# A nanobody against an AIG1-type G domain

The target, an AIG1-type G domain-containing protein from Percomorphaceae, presents a chemically mixed site. Valines and aromatic rings lie among charged side chains and a loop rich in small, polar residues. A binder must cover the nonpolar surface while replacing the hydrogen bonds that the polar groups would otherwise make with water.

Target sequence: TVKISVVTSGQTFGAHDELLNQLGRKLELLQTDRDRSSVTMLFCPITSRVGSDVEAAMSNLSGTGDQNVILVLMHHTRDPSYSTAGTDWADVYPNVISSVHVLFHESVPGLLTCSQNNMAVDQMLRKL

Starting nanobody: QVQLQESGGGLVQAGGSLRLSCAASGYTSSIYLTGWYRQAPGKEREFVAAIFDSGRTFYADSVKGRFTISRDNAKNTVYLQMNSLKPEDTAVYYCAADSYEYGGSRYWGQGTQVTVSS

A model of the two together, with the target as the first chain:
């Protein structure tokens, strides 16, 4: 059983819940408050500029500075081949233990069906 | 596209100081993060310091208190002031710029050698 806290920095249209459901099929997750969790999962939808959106999300995550964070960057797109290059956020934020990228769109229930989302789930399972 | 040119490397005695510069050209208005990385012979490239376009800075533990990253927006240049240099700081130092244009991109400079002698 892994105790997690769940934080969203914007509207995910249920996509983060679908991601949590997929993880829960492979691993027993217990959602708790931040004080009682070993990992905080921060779901950060990218609505404008990736750098600004991540900086804001991390700044608002006060009171958990020494807690392990999995940063989930959620890209709002219908393109299953959307590029997610750029910063390795674990380099920049000492409390980030992993950053992963998923693709979602408000018109598609849950997450897009794509290899990138499957790999993101695998990456998170290895860290939880 | 973004082009980066590092300068300011050289040979310095332990305890000395150097200031590295990273001059950016091209589509620089899209850069949200500029950072310094270093690679010693036979080692993996490692993070040193970064500065957001907001001015917020981050440092690797090994350089905190000795290195300072800063930016001059008028010159599109990021600086790394390196004080109290140690032989273990010897490496090729690379500048990297992260751009938000079209799904995100990272650009690297060619590197500048820093050698710290005992």
């Amino acid at each position: 059983t892994v105790k997690i806290s769940v934080v969203t920095s914007g509207q995910t249209f249920g996509a983060h819940d679908e991601l949590l459901n997929q993880l829960g099929r492979k691993l027993e997750l217990l959602q708790t408050d931040r004080d009682r969790s070993s990992v905080t999962m921060l779901f950060c939808p990218i609505t404008s500029r990736v750098g600004s959106d991540v900086e804001a999300a991390m700044s608002n995550l006060s009171g958990t500075g020494d807690q392990n964070v999995i940063l989930v960057l959620m890209h709002h797109t219908r393109d299953p081949s959307y590029s997610t290059a750029g910063t390795d956020w674990a380099d920049v934020y000492p409390n980030v233990i992993s950053s992963v990228h998923v693709l979602f769109h408000e018109s598609v229930p849950g997450l897009l069906t794509c290899s990138q989302n499957n790999m993101a789930v695998d990456q998170m399972l290895r860290k939880l | 596209q973004v082009q980066l040119q590092e300068s300011g490397g050289g040979l310095v005695q332990a305890g000395g100081s150097l200031r590295l510069s990273c001059a950016a050209s091209g589509y620089t208005s899209s850069i949200y993060l500029t950072g310094w990385y270093r690679q010693a012979p036979g080692k993996e490239r490692e993070f040193v310091a970064a500065i957001f376009d907001s001015g917020r800075t981050f440092y690797a533990d090994s350089v905190k208190g000795r290195f300072t990253i800063s930016r001059d927006n008028a010159k599109n240049t990021v600086y790394l002031q390196m004080n109290s240099l140690k032989p273990e700081d010897t490496a090729v130092y690379y500048c990297a710029a992260d751009s938000y244009e079209y799904g995100g991109s990272r650009y690297w400079g060619q590197g500048t050698q820093v050698t710290v002698s005992s």

The structures and binding effects described here, however plausible, are computed and not measured. Numbering runs sequentially along each chain, without an antibody scheme. Every edit is made in the nanobody and judged against the baseline, the best design so far.

1. D98E lengthens Asp98 in CDR3, which rests against target Thr87 and hydrogen-bonds to it. Binding is predicted to deteriorate sharply versus the baseline. No reliable bound structure emerges. Since the charge is conserved, the extra methylene probably puts the carboxylate out of position.

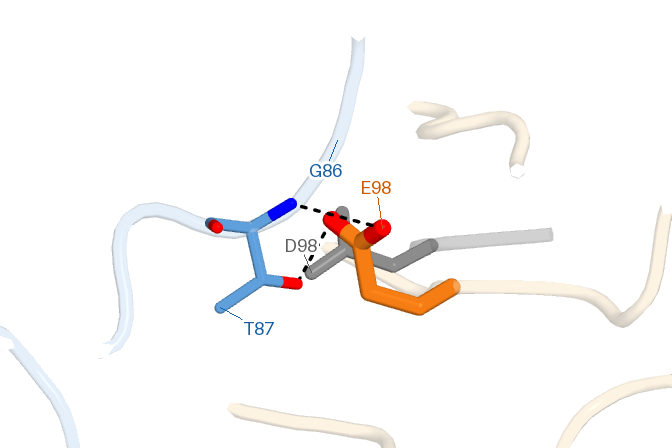
D98E beside target Gly86 and Thr87, with the old side chain gray, the new one orange and the target's residues blue. Here and below, any dashes link polar atoms that lie close in one sampled model; the text goes by what most predictions agree on, which may be fewer bonds.

2. Y32W enlarges Tyr32 in CDR1, which lies against target Val50, Gly51 and Trp89 and hydrogen-bonds to Thr87. The variant shows poorer predicted binding, and its placement is uncertain. The indole may be too broad for this space, and it lacks tyrosine's hydroxyl.

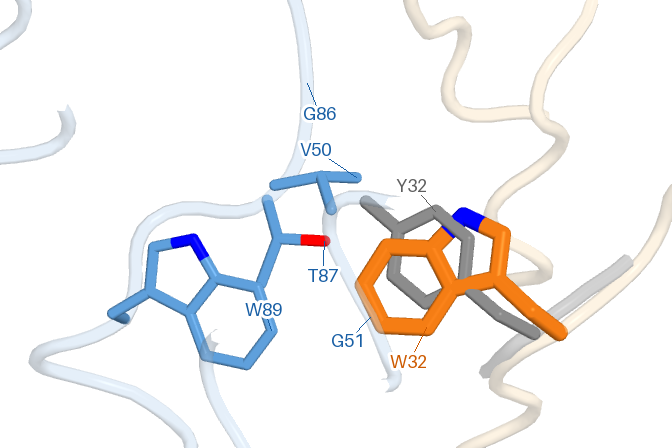
Y32W with target Val50, Gly51, Thr87 and Trp89.

3. Y100L replaces Tyr100 in CDR3, which meets target Arg49 through both packing and a hydrogen bond. Should this edit be made, recognition is expected to deteriorate greatly. The complex cannot be modelled with confidence. Leucine's inability to hydrogen-bond through its side chain is a possible cause.

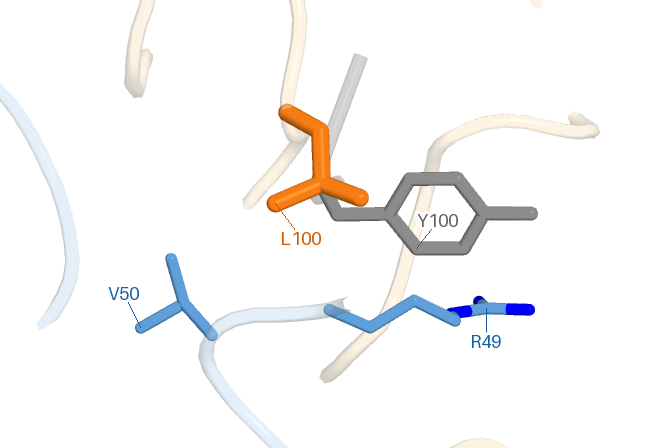
Y100L near target Arg49 and Val50.

4. Y32H puts a smaller, more polar ring in place of the tyrosine that touches target Val50, Gly51, Thr87 and Trp89. Predicted binding falls far below the baseline, with no dependable arrangement of the two chains. Histidine probably covers the nonpolar surface less well and may not reach Thr87.

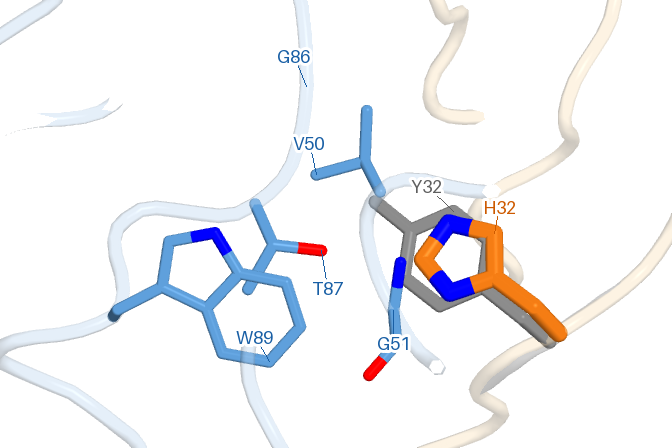
Y32H with target Val50, Gly51, Thr87 and Trp89.

5. F58K alters Phe58 in CDR2, which sits against target Val92 and Tyr93. The variant shows better predicted binding. Lys58 touches the same pair, presumably using its methylene chain while its charge stays in water, although these unchanged contacts do not explain the gain. F58K enters the baseline.

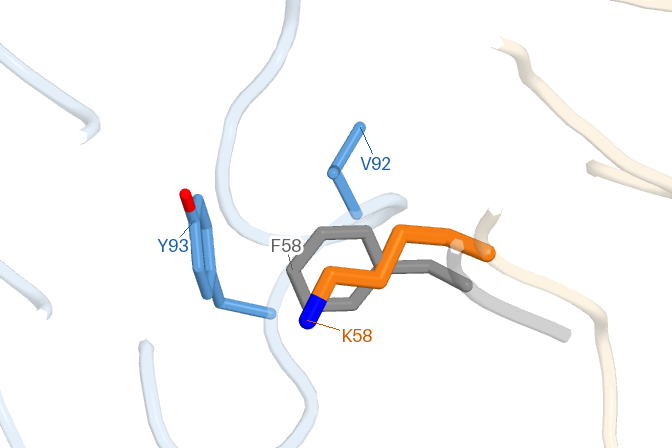
F58K against target Val92 and Tyr93.

6. G104T adds a side chain to Gly104 in CDR3, whose backbone hydrogen-bonds to that of target Ala85. With this edit, recognition is expected to improve. Thr104 keeps that bond, adds backbone-mediated bonds to target Ser83, and bonds through its hydroxyl to the backbone of Thr84 and Ala85. Elsewhere, binder Leu33 shifts from target Thr87 to Trp89, binder Phe52 and Asp98 gain contact with target Gly51 and Gly86 respectively, and binder Tyr100 leaves target Arg49. The richer pairing with the target's loop is the likely benefit, and G104T is retained.

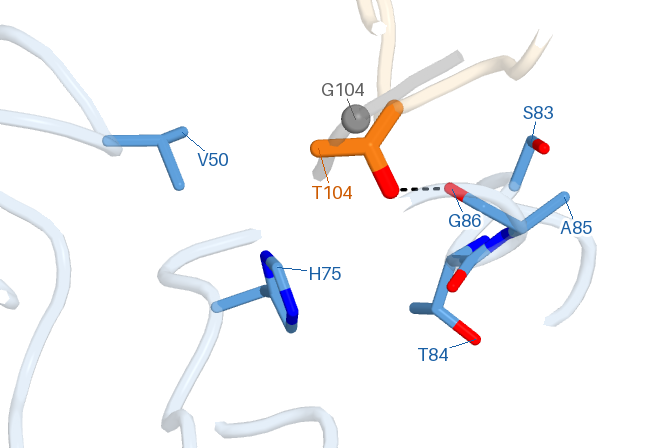
G104T alongside target Ser83, Thr84, Ala85 and Gly86.

7. Y32F removes the hydroxyl that bonds to target Thr87, while Y102E replaces a CDR3 tyrosine that only grazes target Tyr82 and Ser83. Binding is predicted to deteriorate greatly. Phe32 preserves the ring contacts but not the hydrogen bond, and Glu102 remains peripheral. Binder Arg106 now engages Thr87, while binder Ser105 loses its backbone bond to target Ala85. The missing hydroxyl is a reasonable suspect, but the two edits cannot be separated.

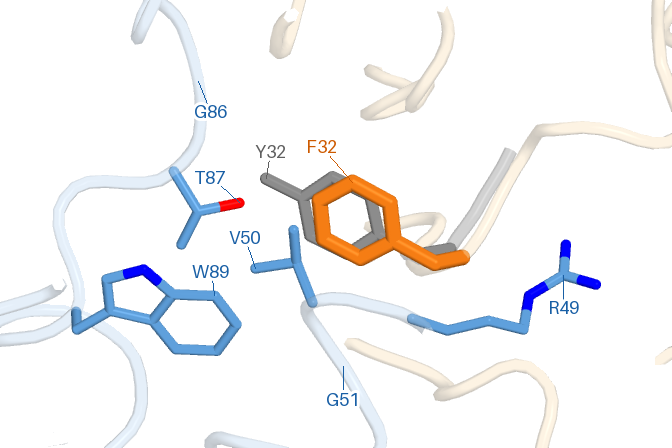
Y32F with target Val50, Gly51, Thr87 and Trp89.

8. G103V introduces a branched side chain at Gly103 in CDR3, whose backbone hydrogen-bonds to target Tyr82. The variant shows much poorer predicted binding and yields no trustworthy complex. Valine may crowd the site or forbid a backbone conformation open to glycine.

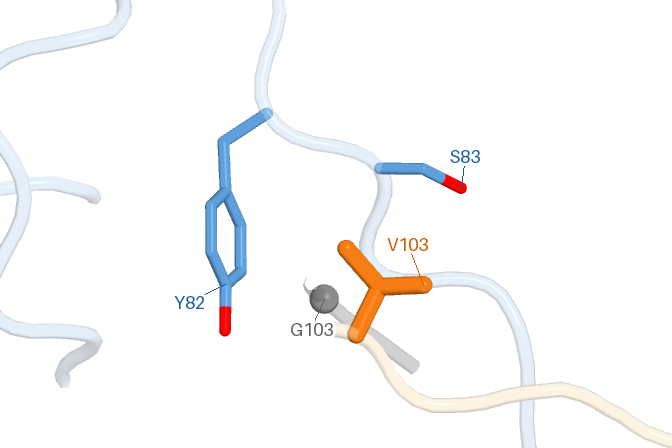
G103V next to target Tyr82 and Ser83.

9. I31T changes a CDR1 isoleucine that brushes target Arg49. D53K reverses the charge of Asp53 in CDR2, which in the baseline forms a salt bridge with Arg49 and lies near the like charge of target Glu55. Should both be made, recognition is expected to deteriorate severely. Thr31 makes no lasting contact, Lys53 sets a positive charge near Arg49, and binder Asp98 leaves target Gly86. Repulsion without compensating packing may contribute, though neither edit is tested alone.

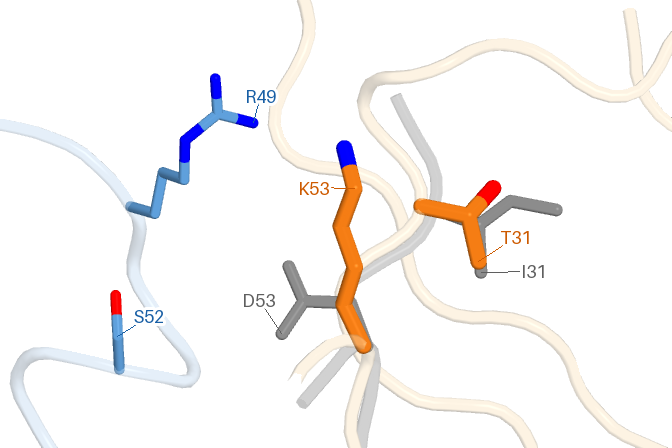
D53K and I31T near target Arg49 and Ser52.

10. S54T adds a methyl group to Ser54 in CDR2, a hydrogen-bond partner of target Glu55. Predicted binding deteriorates versus the baseline. Thr54 only skims target Ser52 and Glu55. Binder Phe52 also loses Glu55, and binder Tyr32 loses target Thr87 and Trp89, while binder Leu33 and Arg106 move onto Thr87. The added branch appears to unsettle the surrounding fit.

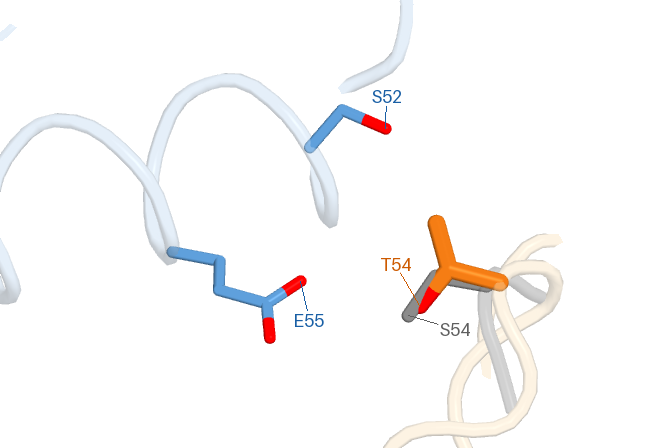
S54T beside target Ser52 and Glu55.

11. Y32W is tried on the present baseline, where Tyr32 still touches target Val50, Gly51 and Trp89 and bonds to Thr87. The variant shows far poorer predicted binding, again without a credible bound structure. The edits at binder positions 58 and 104 seem to have made no room for an indole.

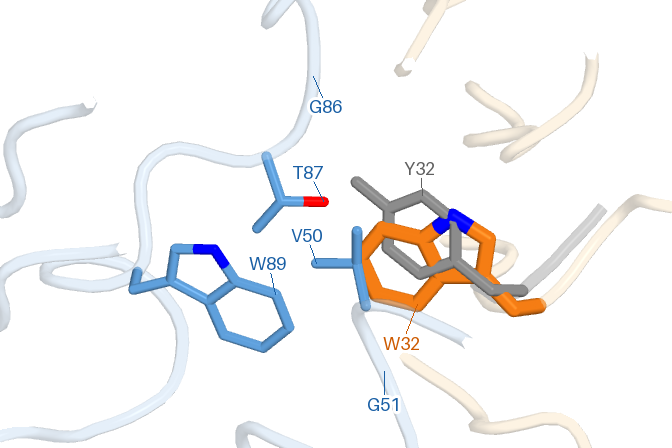
Y32W with target Val50, Gly51, Thr87 and Trp89.

12. L33Q makes a polar residue of Leu33 in CDR1, which leans on target Trp89. E101F replaces a CDR3 glutamate in slight contact with target Tyr82. With this pair, recognition is expected to deteriorate greatly, and the binder's position is left unresolved. An amide probably suits the indole less well than leucine does, but E101F may also be responsible.

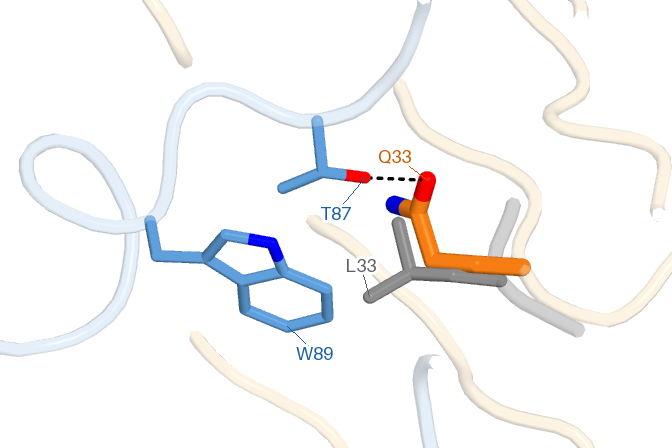
L33Q near target Thr87 and Trp89.

13. R56A shortens Arg56 in CDR2, which in the baseline lies against target Glu55. Predicted binding holds about steady. Ala56 scarcely reaches the glutamate, suggesting that the arginine's contact is worth little despite the opposite charges. The baseline keeps Arg56.

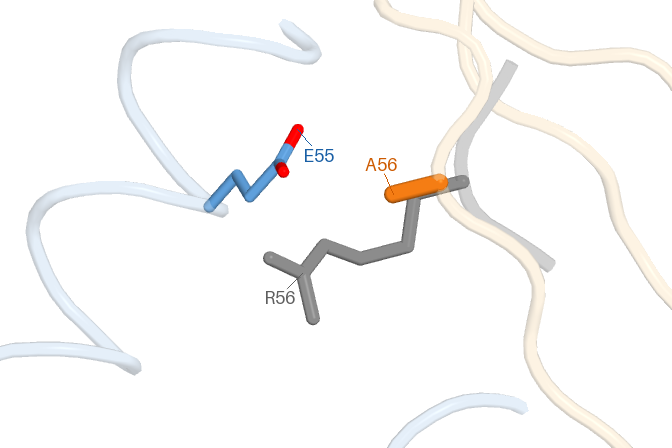
R56A beside target Glu55.

14. D53R replaces the aspartate salt-bridged to target Arg49. Y100E replaces a tyrosine that now rests on target Ile46 and Val50 and hydrogen-bonds to Tyr82. The double variant shows better predicted binding. Glu100 touches Val50 and bonds to its backbone, an interaction unavailable to the leucine side chain tried earlier. Arg53 packs against Arg49 despite their like charges. Flat guanidinium groups can stack, which might distinguish it from Lys53. Neither edit can be credited alone, and both are carried forward.

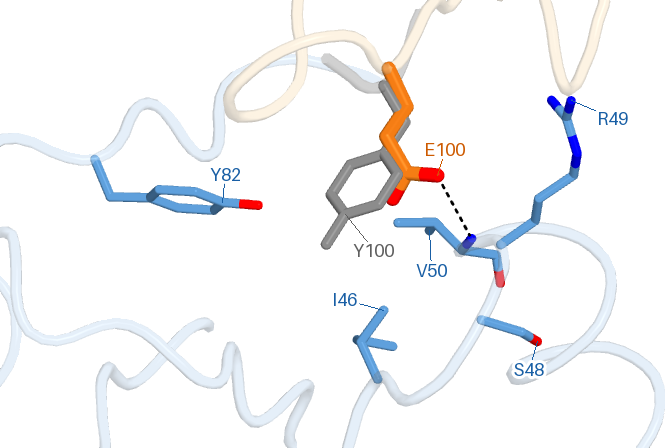
Y100E among target Ile46, Arg49, Val50 and Tyr82.

15. L33T substitutes a smaller, polar side chain for the leucine against target Trp89. Should it be made, recognition is expected to deteriorate sharply. Thr33 hardly meets target Thr87 or Trp89, and neighboring binder Tyr32 loses its bond to Thr87. Leucine probably both covers the indole and helps hold the tyrosine in place.

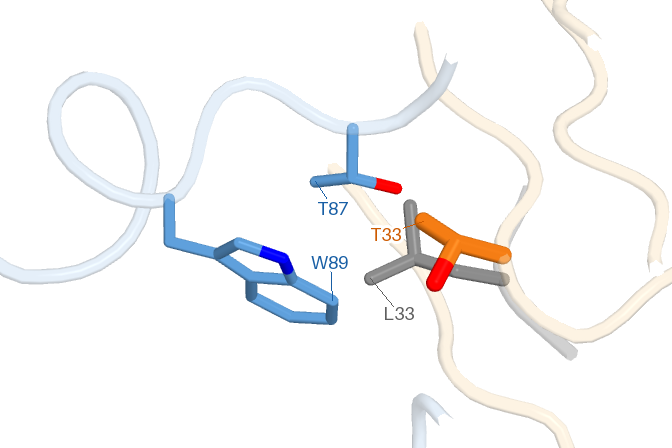
L33T near target Thr87 and Trp89.

The best design is that of trial 14, carrying D53R, F58K, Y100E and G104T. Its interface is modelled with confidence, and its predicted binding is far better than that of the starting nanobody.

Final nanobody: QVQLQESGGGLVQAGGSLRLSCAASGYTSSIYLTGWYRQAPGKEREFVAAIFRSGRTKYADSVKGRFTISRDNAKNTVYLQMNSLKPEDTAVYYCAADSEEYGTSRYWGQGTQVTVSS

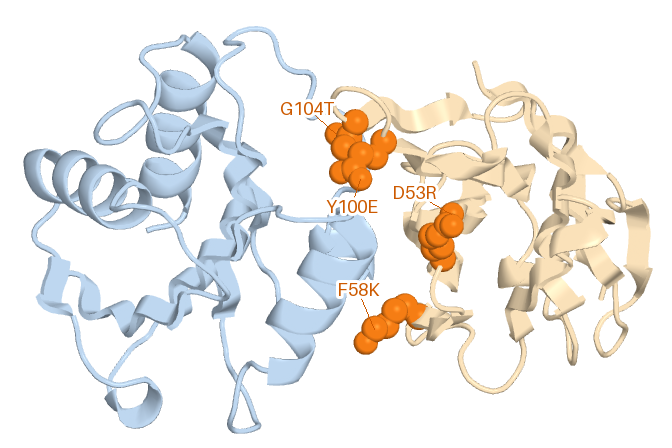
The final complex, with the target pale blue, the binder pale orange and the side chains that differ from the start as orange spheres.

The predictions favor a binder that covers target Val50, Gly51 and Trp89 with tyrosine at position 32 and leucine at 33, flanked by the untested Phe52. Target Thr87 is best served by hydrogen bonds from that tyrosine and a short aspartate at 98, and target Glu55 by an unbranched serine at 54. Along target residues 82 to 85, backbone bonding is preferred, with glycine at binder position 103 and threonine at 104. Lysine at 58 suits target Val92 and Tyr93, while Arg53 and Glu100 are favored as a pair beside target Arg49 and Val50. Position 56 tolerates shortening. The predictions weigh against other rings at 32, polar residues at 33, leucine at 100, and even modest added bulk at 54, 98 or 103.